# A nanobody against a Flavobacterium lipocalin-like protein

The target is a lipocalin-like domain-containing protein from Flavobacterium, and the binder is a nanobody. Both are numbered sequentially along the chain shown.

Target sequence: MKKQILTLGAAALLLASCSSDDNGSSSIDQSLLHKKWYYVSYEVGGQNFPYDDHEACGKDYIELKADGTVRDVDVSDCEEVVDQYNYTVDGNTITLSLAGVTRTGKVLKLTGNTLQVEATFDFDGDGTAEVVKENYTSIQ

Starting nanobody sequence: DVQLQASGGGSVQAGGSLRLSCVASQNVSRFEYQGWYRQVPGSQRERVALILGGNIQYAGSVEGRFTISRDNAKNSIYLQMNNLKPEDSAVYYCRALLIRWYWGQGTQVTVSS

This is the structural model for those sequences.
Amino acid sequence: MKKQILTLGAAALLLASCSSDDNGSSSIDQSLLHKKWYYVSYEVGGQNFPYDDHEACGKDYIELKADGTVRDVDVSDCEEVVDQYNYTVDGNTITLSLAGVTRTGKVLKLTGNTLQVEATFDFDGDGTAEVVKENYTSIQ
Amino acid sequence: DVQLQASGGGSVQAGGSLRLSCVASQNVSRFEYQGWYRQVPGSQRERVALILGGNIQYAGSVEGRFTISRDNAKNSIYLQMNNLKPEDSAVYYCRALLIRWYWGQGTQVTVSS
Repeated sequence: MKKQILTLGAAALLLASCSSDDNGSSSIDQSLLHKKWYYVSYEVGGQNFPYDDHEACGKDYIELKADGTVRDVDVSDCEEVVDQYNYTVDGNTITLSLAGVTRTGKVLKLTGNTLQVEATFDFDGDGTAEVVKENYTSIQ
Repeated sequence: DVQLQASGGGSVQAGGSLRLSCVASQNVSRFEYQGWYRQVPGSQRERVALILGGNIQYAGSVEGRFTISRDNAKNSIYLQMNNLKPEDSAVYYCRALLIRWYWGQGTQVTVSS
């Protein structure tokens, strides 16, 4: 049975080394975020699960824009179907919002080609929160 | 794997009502996102209603006329469409998020003046 993924960005499980450092001092370079991020995989419970819902005619992605919007793009029947969210960044924490619901996550890695975001939520609906890492690439 | 089966489309005169149904192959309570979308030929699909985290949102063009709901016991998501207008004519699709996005097959709604 496959586990549920939320497409709302990430909350993070920080390592215990956050004692003297806070999110503000570990700020990410937001200019690197402003691109298309194609879904690659997610990691939960020590296991890696590839994203397997890309179509041959186009890949699914999220696009974070400088104006504070996110385009969540699902390629279905070879056409892009776009949902739009809002996001903010505070330090290394991304917060997505849609329809009065917010989700937060921490950016664990951000390069020109790689985005990894971590969230903690009840991924499989069993009442226990799980740490989930979502992996993205800017390379199509 | 998840399957969504949408039904309930048809032809109706303006001012009429239709109720669309979307039956899921898994418990709908597991979905974080459920929505109804529509597509007029030559246009992109647009969202008309959603349930997210227990909150509900509508497109402005349908607010006050359409109602999205779910019935966990029947594994179903509904769209009640009242006071239908010719511009509501479209193929309607249900959509859900579990591990990934899932779509139902379209159901045609045709509203004649």

The structures here are computer models, and every verdict on binding is computed from them rather than measured at the bench.

## Serine in place of Trp101

**Problem.** I'm planning to introduce serine in place of Trp101, in the binder's CDR3. The tryptophan only grazes the target's Asp53 and Asp74. What happens to predicted binding?

**Solution.** Predicted binding increases, by a large margin, and the mutation joins the working design. Ser101 grazes the same two aspartates, while the binder's Arg95 loses its salt bridge with Asp74. These contacts don't explain the gain; perhaps a small polar side chain simply sits more easily beside acidic residues than a bulky aromatic one.

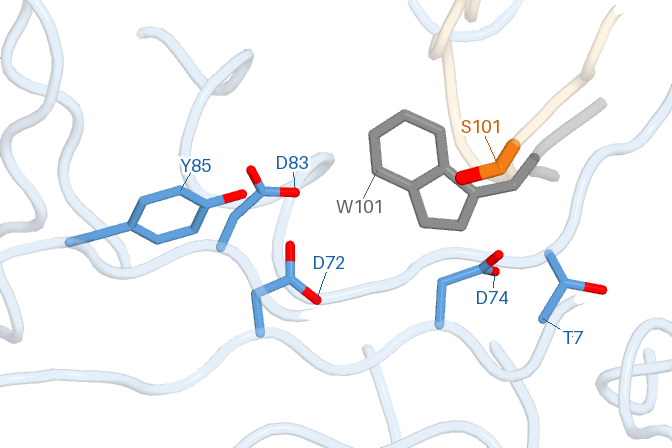
Serine in place of Trp101, near target residues Asp72, Asp74 and Asp83, with the old side chain in gray, the new one in orange and the target's residues in blue. Only one of the repeated predictions is pictured each time, with dashes for its possible hydrogen bonds; a bond that most other predictions lack is treated as absent in the text.

## Serine in place of Leu98

**Problem.** Leu98, also in CDR3, packs against the target's Leu6. Does the variant with serine here enhance the binder's predicted binding to the target?

**Solution.** No, predicted binding is essentially unaltered, and the working design keeps Leu98. Ser98 rests against the target's Thr7 instead. One small contact replaces another, which may be why little changes.

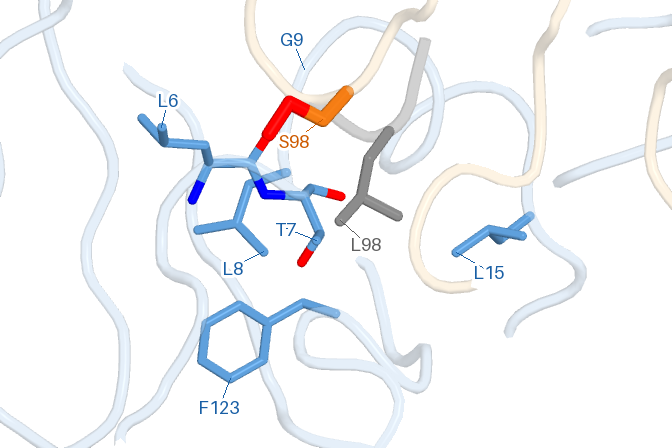
Serine in place of Leu98, near target residues Leu6, Thr7 and Phe123.

## Phenylalanine in place of Leu50

**Problem.** Leu50, in CDR2, packs on the target's Leu98. Does phenylalanine in its place reduce predicted binding?

**Solution.** Yes, it is predicted to reduce it, and the working design keeps Leu50. Phe50 covers both Leu98 and Ala99 of the target, yet the binder's Tyr33 loses its hydrogen bond to Asp83. The larger ring probably fits less well, so its extra contact doesn't pay.

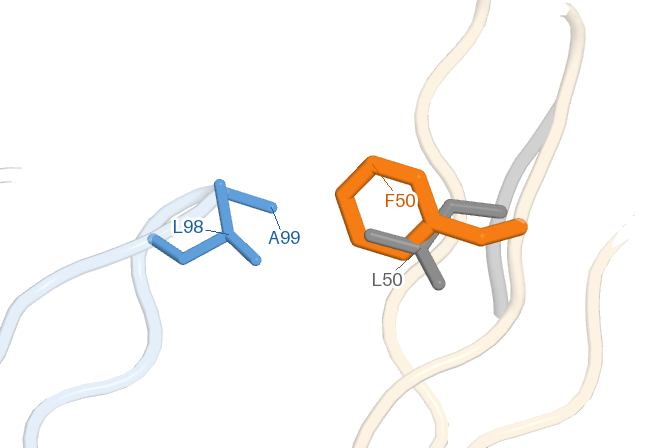
Phenylalanine in place of Leu50, near target residues Leu98 and Ala99.

## Aspartate for Gln26, lysine for Leu52, methionine for Gln57, histidine for Ile99

**Problem.** Four mutations arrive together. Gln26 (CDR1) has no steady contact. In CDR2, Leu52 packs on the target's Leu98 and Val101, and Gln57 on Ala99. In CDR3, Ile99 packs on Leu6, Thr7, Leu8 and Phe123. Suppose all four were present. Would this binder become a poorer binder of the target?

**Solution.** Yes, a poorer one by prediction, and the working design stays as it was. Asp26 still touches nothing steadily, Lys52 only brushes Leu98 and Val101, and His99 keeps just Phe123. Met57 adds Leu98 to its contact with Ala99. Elsewhere, Arg95 regains Asp74 and the binder's Leu98 reaches Gly125, but Tyr33 loses Asp83. A charged lysine probably suits that greasy patch badly, though the blame can't be divided among the four.

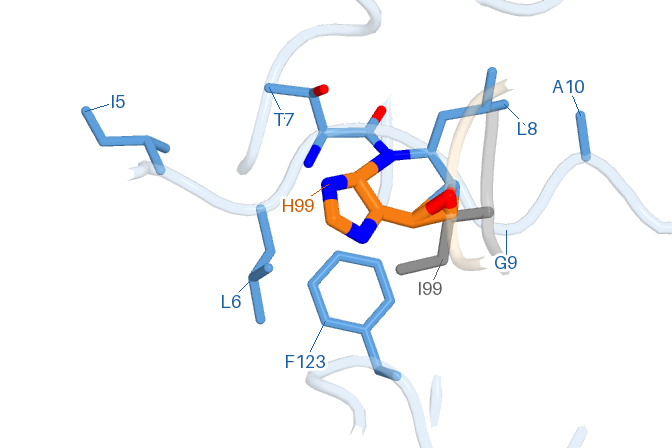
Histidine in place of Ile99, near target residues Leu6, Thr7, Leu8 and Phe123.

## Glycine in place of Ser101

**Problem.** Ser101 of the working design grazes the target's Asp53 and Asp74. I wonder if you could help me understand the effect of glycine here on how well the binder is predicted to recognise the target.

**Solution.** Predicted recognition suffers badly, and Ser101 stays. The pose shifts, Gly101 forms a backbone-to-backbone hydrogen bond with Gln4, and Arg95 regains its salt bridge with Asp74. Those are gains on paper, so the contacts don't explain the loss; glycine's extra flexibility in the loop is one possible cause.

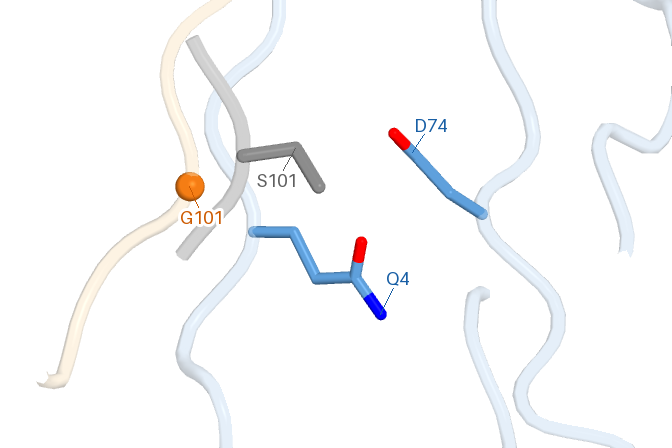
Glycine in place of Ser101, near target residues Gln4 and Asp74.

## Arginine in place of Leu98

**Problem.** I'm planning to introduce arginine in place of Leu98, which still packs on the target's Leu6. What happens to predicted binding?

**Solution.** Predicted binding increases, and Arg98 enters the working design. Its side chain hydrogen-bonds to the backbone of Phe123 and packs on Asp124 and Gly125. The binder's Arg30 also gains a hydrogen bond to the backbone of Asp124. A long, positively charged side chain plausibly suits this loop, which carries Asp122 and Asp124.

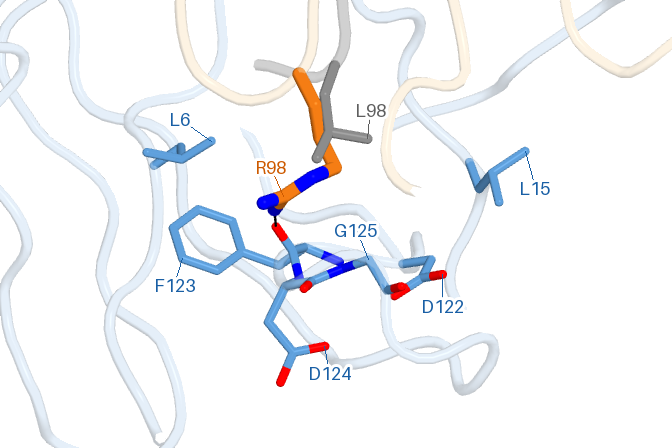
Arginine in place of Leu98, near target residues Asp122, Phe123, Asp124 and Gly125.

## Aspartate for Glu32, phenylalanine for Arg95, valine for Ile99, proline for Tyr102

**Problem.** In the working design, Glu32 (CDR1) skims Ala12 and Leu13. In CDR3, Arg95 forms a salt bridge with Asp83, and Tyr102 brushes Leu6. Ile99 packs on Ile5, Leu6, Thr7, Leu8 and Phe123, with backbone hydrogen bonds to Thr7, Leu8 and Gly9. Does the variant carrying all four mutations enhance predicted binding?

**Solution.** No, it is predicted to reduce it greatly, and none is carried forward. The model can't place this design reliably on the target, so there are no new contacts to read. Phenylalanine has no charge to pair with Asp83, a likely contributor, but the four mutations are not separated.

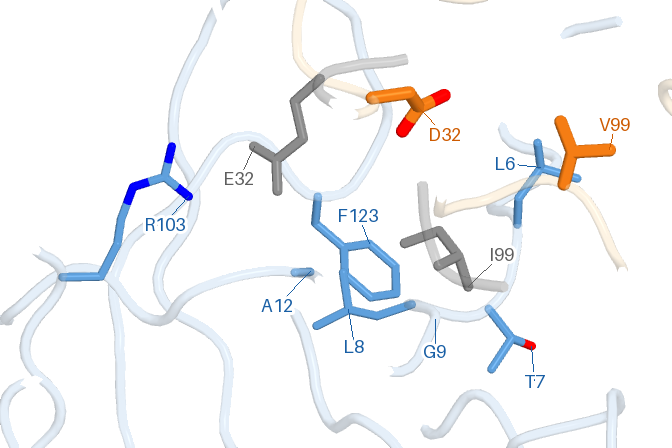
Valine in place of Ile99 and aspartate in place of Glu32, laid onto the earlier design's pose, near target residues Leu6, Thr7, Leu8 and Arg103.

## Glycine for Arg30, tyrosine for Phe31, isoleucine for Leu52, leucine for Asn55

**Problem.** In CDR1, Arg30 hydrogen-bonds to the backbone of Asp124, and Phe31 touches nothing steadily. In CDR2, Leu52 packs on Leu98 and Val101, while Asn55 packs on Val101 and hydrogen-bonds to the backbone of Ala99. Do these four mutations together reduce predicted binding?

**Solution.** Yes, they are predicted to reduce it sharply, and the working design is unchanged. Gly30 and Tyr31 make no steady contact, Ile52 only skims Val101 and Arg103, and Leu55 keeps Val101 but not the hydrogen bond. Ser101 gains one to Asp74. Leucine's side chain cannot hydrogen-bond as asparagine's does, which may be part of the cost.

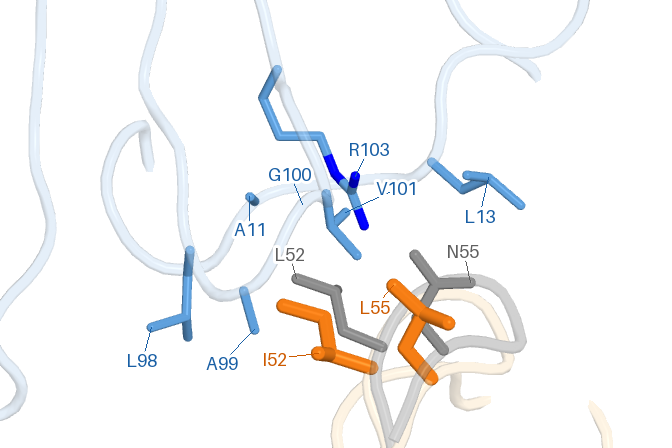
Isoleucine in place of Leu52 and leucine in place of Asn55, near target residues Leu98, Ala99 and Val101.

## Isoleucine in place of Phe31

**Problem.** Phe31 has no steady contact with the target. Suppose isoleucine were present instead. Would this binder become a poorer binder of the target?

**Solution.** No, it is predicted to be about as good as before, and the working design keeps Phe31. Ile31 touches nothing steadily either. Nearby, Arg30 trades its hydrogen bond to the backbone of Asp124 for packing on Asp126. A position that makes no contact probably has little say.

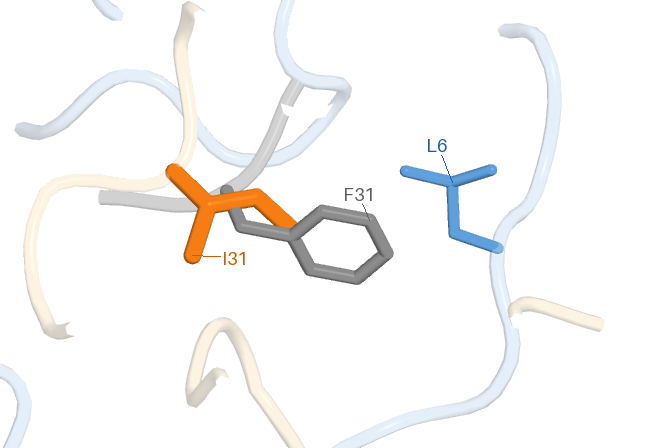
Isoleucine in place of Phe31, near target residue Leu6.

## Asparagine in place of Arg95

**Problem.** Arg95 forms a salt bridge with the target's Asp83. I wonder if you could help me understand the effect of asparagine here on how well the binder is predicted to recognise the target.

**Solution.** Predicted recognition suffers severely, and Arg95 stays. The modelled complex is too uncertain to give contacts for Asn95. Asparagine is polar but uncharged, so the likely reason is that it cannot replace the salt bridge.

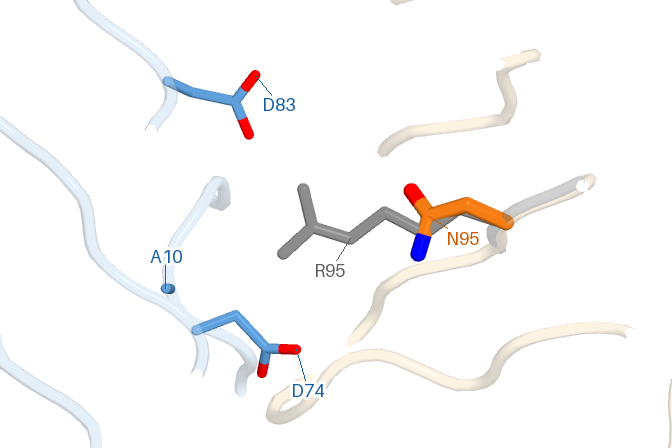
Asparagine in place of Arg95, laid onto the earlier design's pose, near target residues Asp74 and Asp83.

## Valine in place of Leu50

**Problem.** I'm planning to introduce valine in place of Leu50, which packs on the target's Leu98. What happens to predicted binding?

**Solution.** Predicted binding decreases by a wide margin, and Leu50 stays. Val50 finds no steady contact and the pose shifts: Leu52 no longer packs on Val101, and Asn55 loses the backbone of Ala99. Valine is greasy too, but shorter, and probably fails to reach.

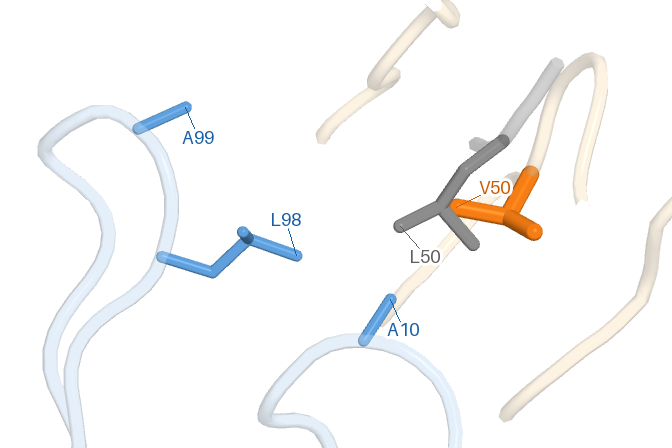
Valine in place of Leu50, near target residues Leu98 and Ala99.

## Tyrosine for Arg30, isoleucine for Asn55, histidine for Arg98, histidine for Ile99

**Problem.** Arg30 and Arg98 hydrogen-bond to the backbones of Asp124 and Phe123, and Arg98 also packs on Asp124 and Gly125. Asn55 hydrogen-bonds to the backbone of Ala99 and packs on Val101. Ile99 packs along residues 5 to 8 and on Phe123, with backbone hydrogen bonds to residues 7 to 9. Does the variant with all four mutations enhance predicted binding?

**Solution.** No, it is predicted to reduce it heavily, and the working design holds. Tyr30 and His98 have no steady contact, Ile55 keeps only Val101, and His99 merely skims Tyr42 and Tyr51. Histidine is shorter than arginine, which may explain the loss at 98, but the group hides each share.

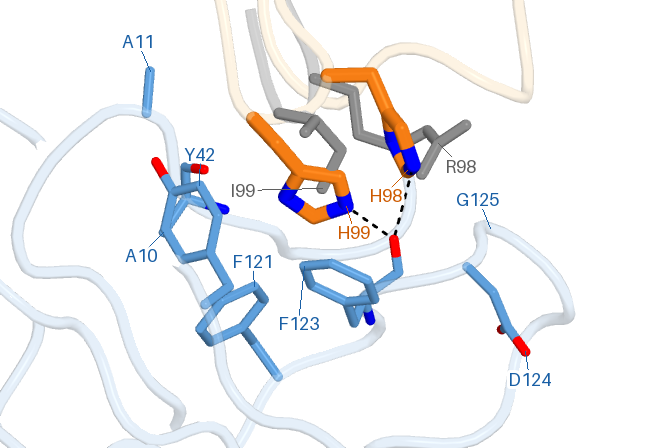
Histidine in place of both Arg98 and Ile99, near target residues Tyr42, Phe123, Asp124 and Gly125.

## Tyrosine in place of Gln57

**Problem.** Gln57, in CDR2, packs on the target's Ala99. Does tyrosine in its place reduce predicted binding?

**Solution.** Yes, it is predicted to reduce it strongly, and Gln57 stays. Tyr57 packs on Leu98, Ala99 and Val101, but the pose shifts. Leu50 loses Leu98, Leu52 loses Val101, and Asn55 loses the backbone of Ala99. The bulky ring seems to displace its neighbours from the surface they shared.

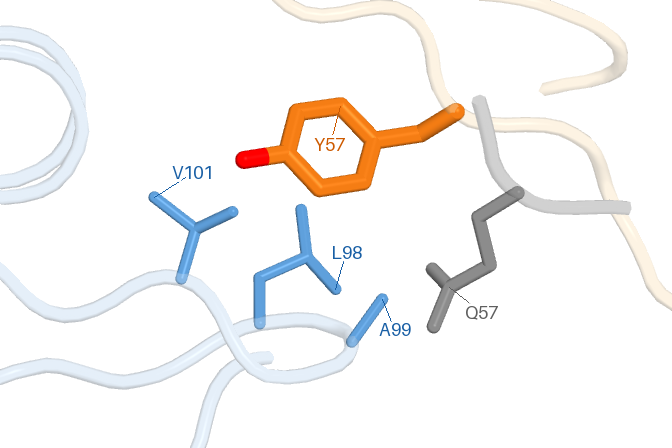
Tyrosine in place of Gln57, near target residues Leu98, Ala99 and Val101.

## Phenylalanine for Tyr33, glycine for Arg98, aspartate for Arg100, phenylalanine for Tyr102

**Problem.** Tyr33 (CDR1) packs on Ala11 and hydrogen-bonds to Asp83. Arg98 holds the loop at residues 123 to 125. Arg100 forms salt bridges with Asp52 and Asp53 and a backbone hydrogen bond with Thr7, and Tyr102 brushes Leu6. Suppose all four mutations were present. Would this binder become a poorer binder of the target?

**Solution.** Yes, a far poorer one by prediction, and the working design stands. The pose shifts; Gly98 grazes Ala11, and the other three new residues touch nothing steadily. Gln44 gains contacts with Arg71 and Glu80, but Arg30, Arg45 and Asn55 each lose one. Putting aspartate opposite aspartates invites repulsion, a probable part of the damage.

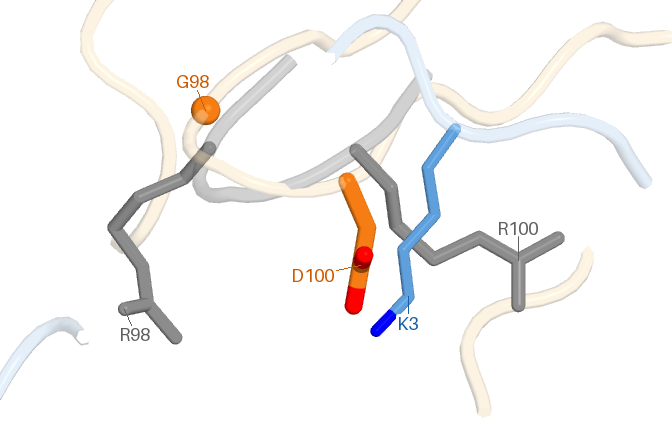
Glycine in place of Arg98 and aspartate in place of Arg100, with the old binder laid onto the new pose, near target residue Lys3.

## Glycine for Arg30, isoleucine for Gln34, glutamate for Gln57, tryptophan for Ile99

**Problem.** Arg30 hydrogen-bonds to the backbone of Asp124, Gln34 (CDR1) has no steady contact, and Gln57 packs on Ala99. Ile99 keeps its packing and backbone hydrogen bonds along residues 5 to 9. I wonder if you could help me understand the effect of these four mutations on how well the binder is predicted to recognise the target.

**Solution.** Predicted recognition improves, and all four enter the working design. The pose shifts: Trp99 packs on Tyr42, Asp52 and Phe123, and its backbone hydrogen-bonds to Tyr42. Gly30 grazes Gly125, Ile34 touches nothing steadily, and Glu57 still packs on Ala99. Arg45 gains a hydrogen bond to Ser76 and Arg98 packs on Phe123, while Tyr33 loses Asp83. An aromatic side chain plausibly suits Tyr42 and Phe123, but no single mutation can take the credit.

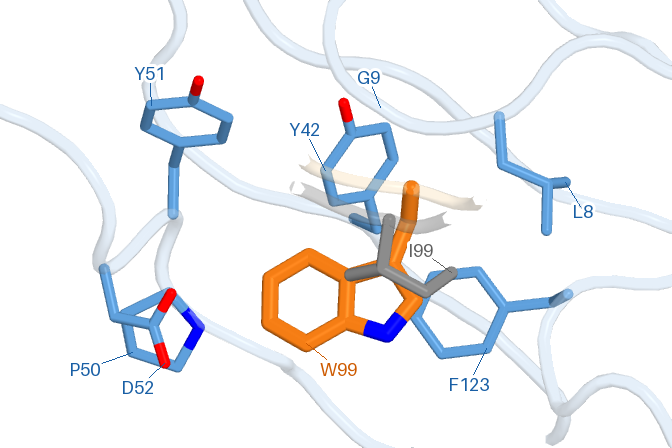
Tryptophan in place of Ile99, near target residues Tyr42, Asp52 and Phe123.

## The final design

This last design is the best overall, and is predicted to bind far better than the start. It carries Gly30, Ile34, Glu57, Arg98, Trp99 and Ser101.

Final nanobody sequence: DVQLQASGGGSVQAGGSLRLSCVASQNVSGFEYIGWYRQVPGSQRERVALILGGNIEYAGSVEGRFTISRDNAKNSIYLQMNNLKPEDSAVYYCRALRWRSYWGQGTQVTVSS

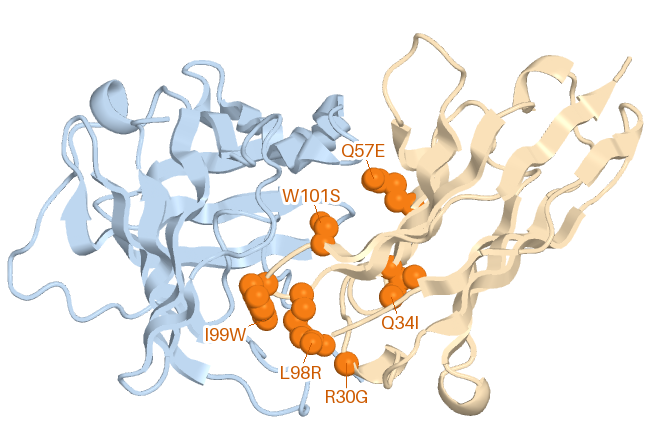
The whole final complex, with the target in pale blue, the binder in pale orange and the side chains that differ from the start as orange spheres.

## What this target wants from a binder

The predictions favor positive charge against the target's acidic residues. Arg95, facing Asp83, is the clearest case: asparagine alone is heavily penalised. Arg98 improves on leucine at the loop around Phe123 and Asp124. Arg100 faces Asp52 and Asp53, but was replaced only within a group, so its own weight is unproven.

CDR2 needs a close greasy fit on Leu98, Ala99 and Val101. Leucine is favored at 50, where both a larger ring and a shorter side chain do worse. Leu52 and Asn55 probably help, though they changed only in groups. At 57, avoid tyrosine; glutamine and glutamate are both tolerated.

At 99, tryptophan appears in the best design and histidine only in losing groups, a suggestive but unisolated pattern. At 101, the predictions favor serine over both tryptophan and glycine. Position 31 seems to matter little. More contact is not always better: Phe50 and Tyr57 both touch more of the target, yet are predicted to bind less well.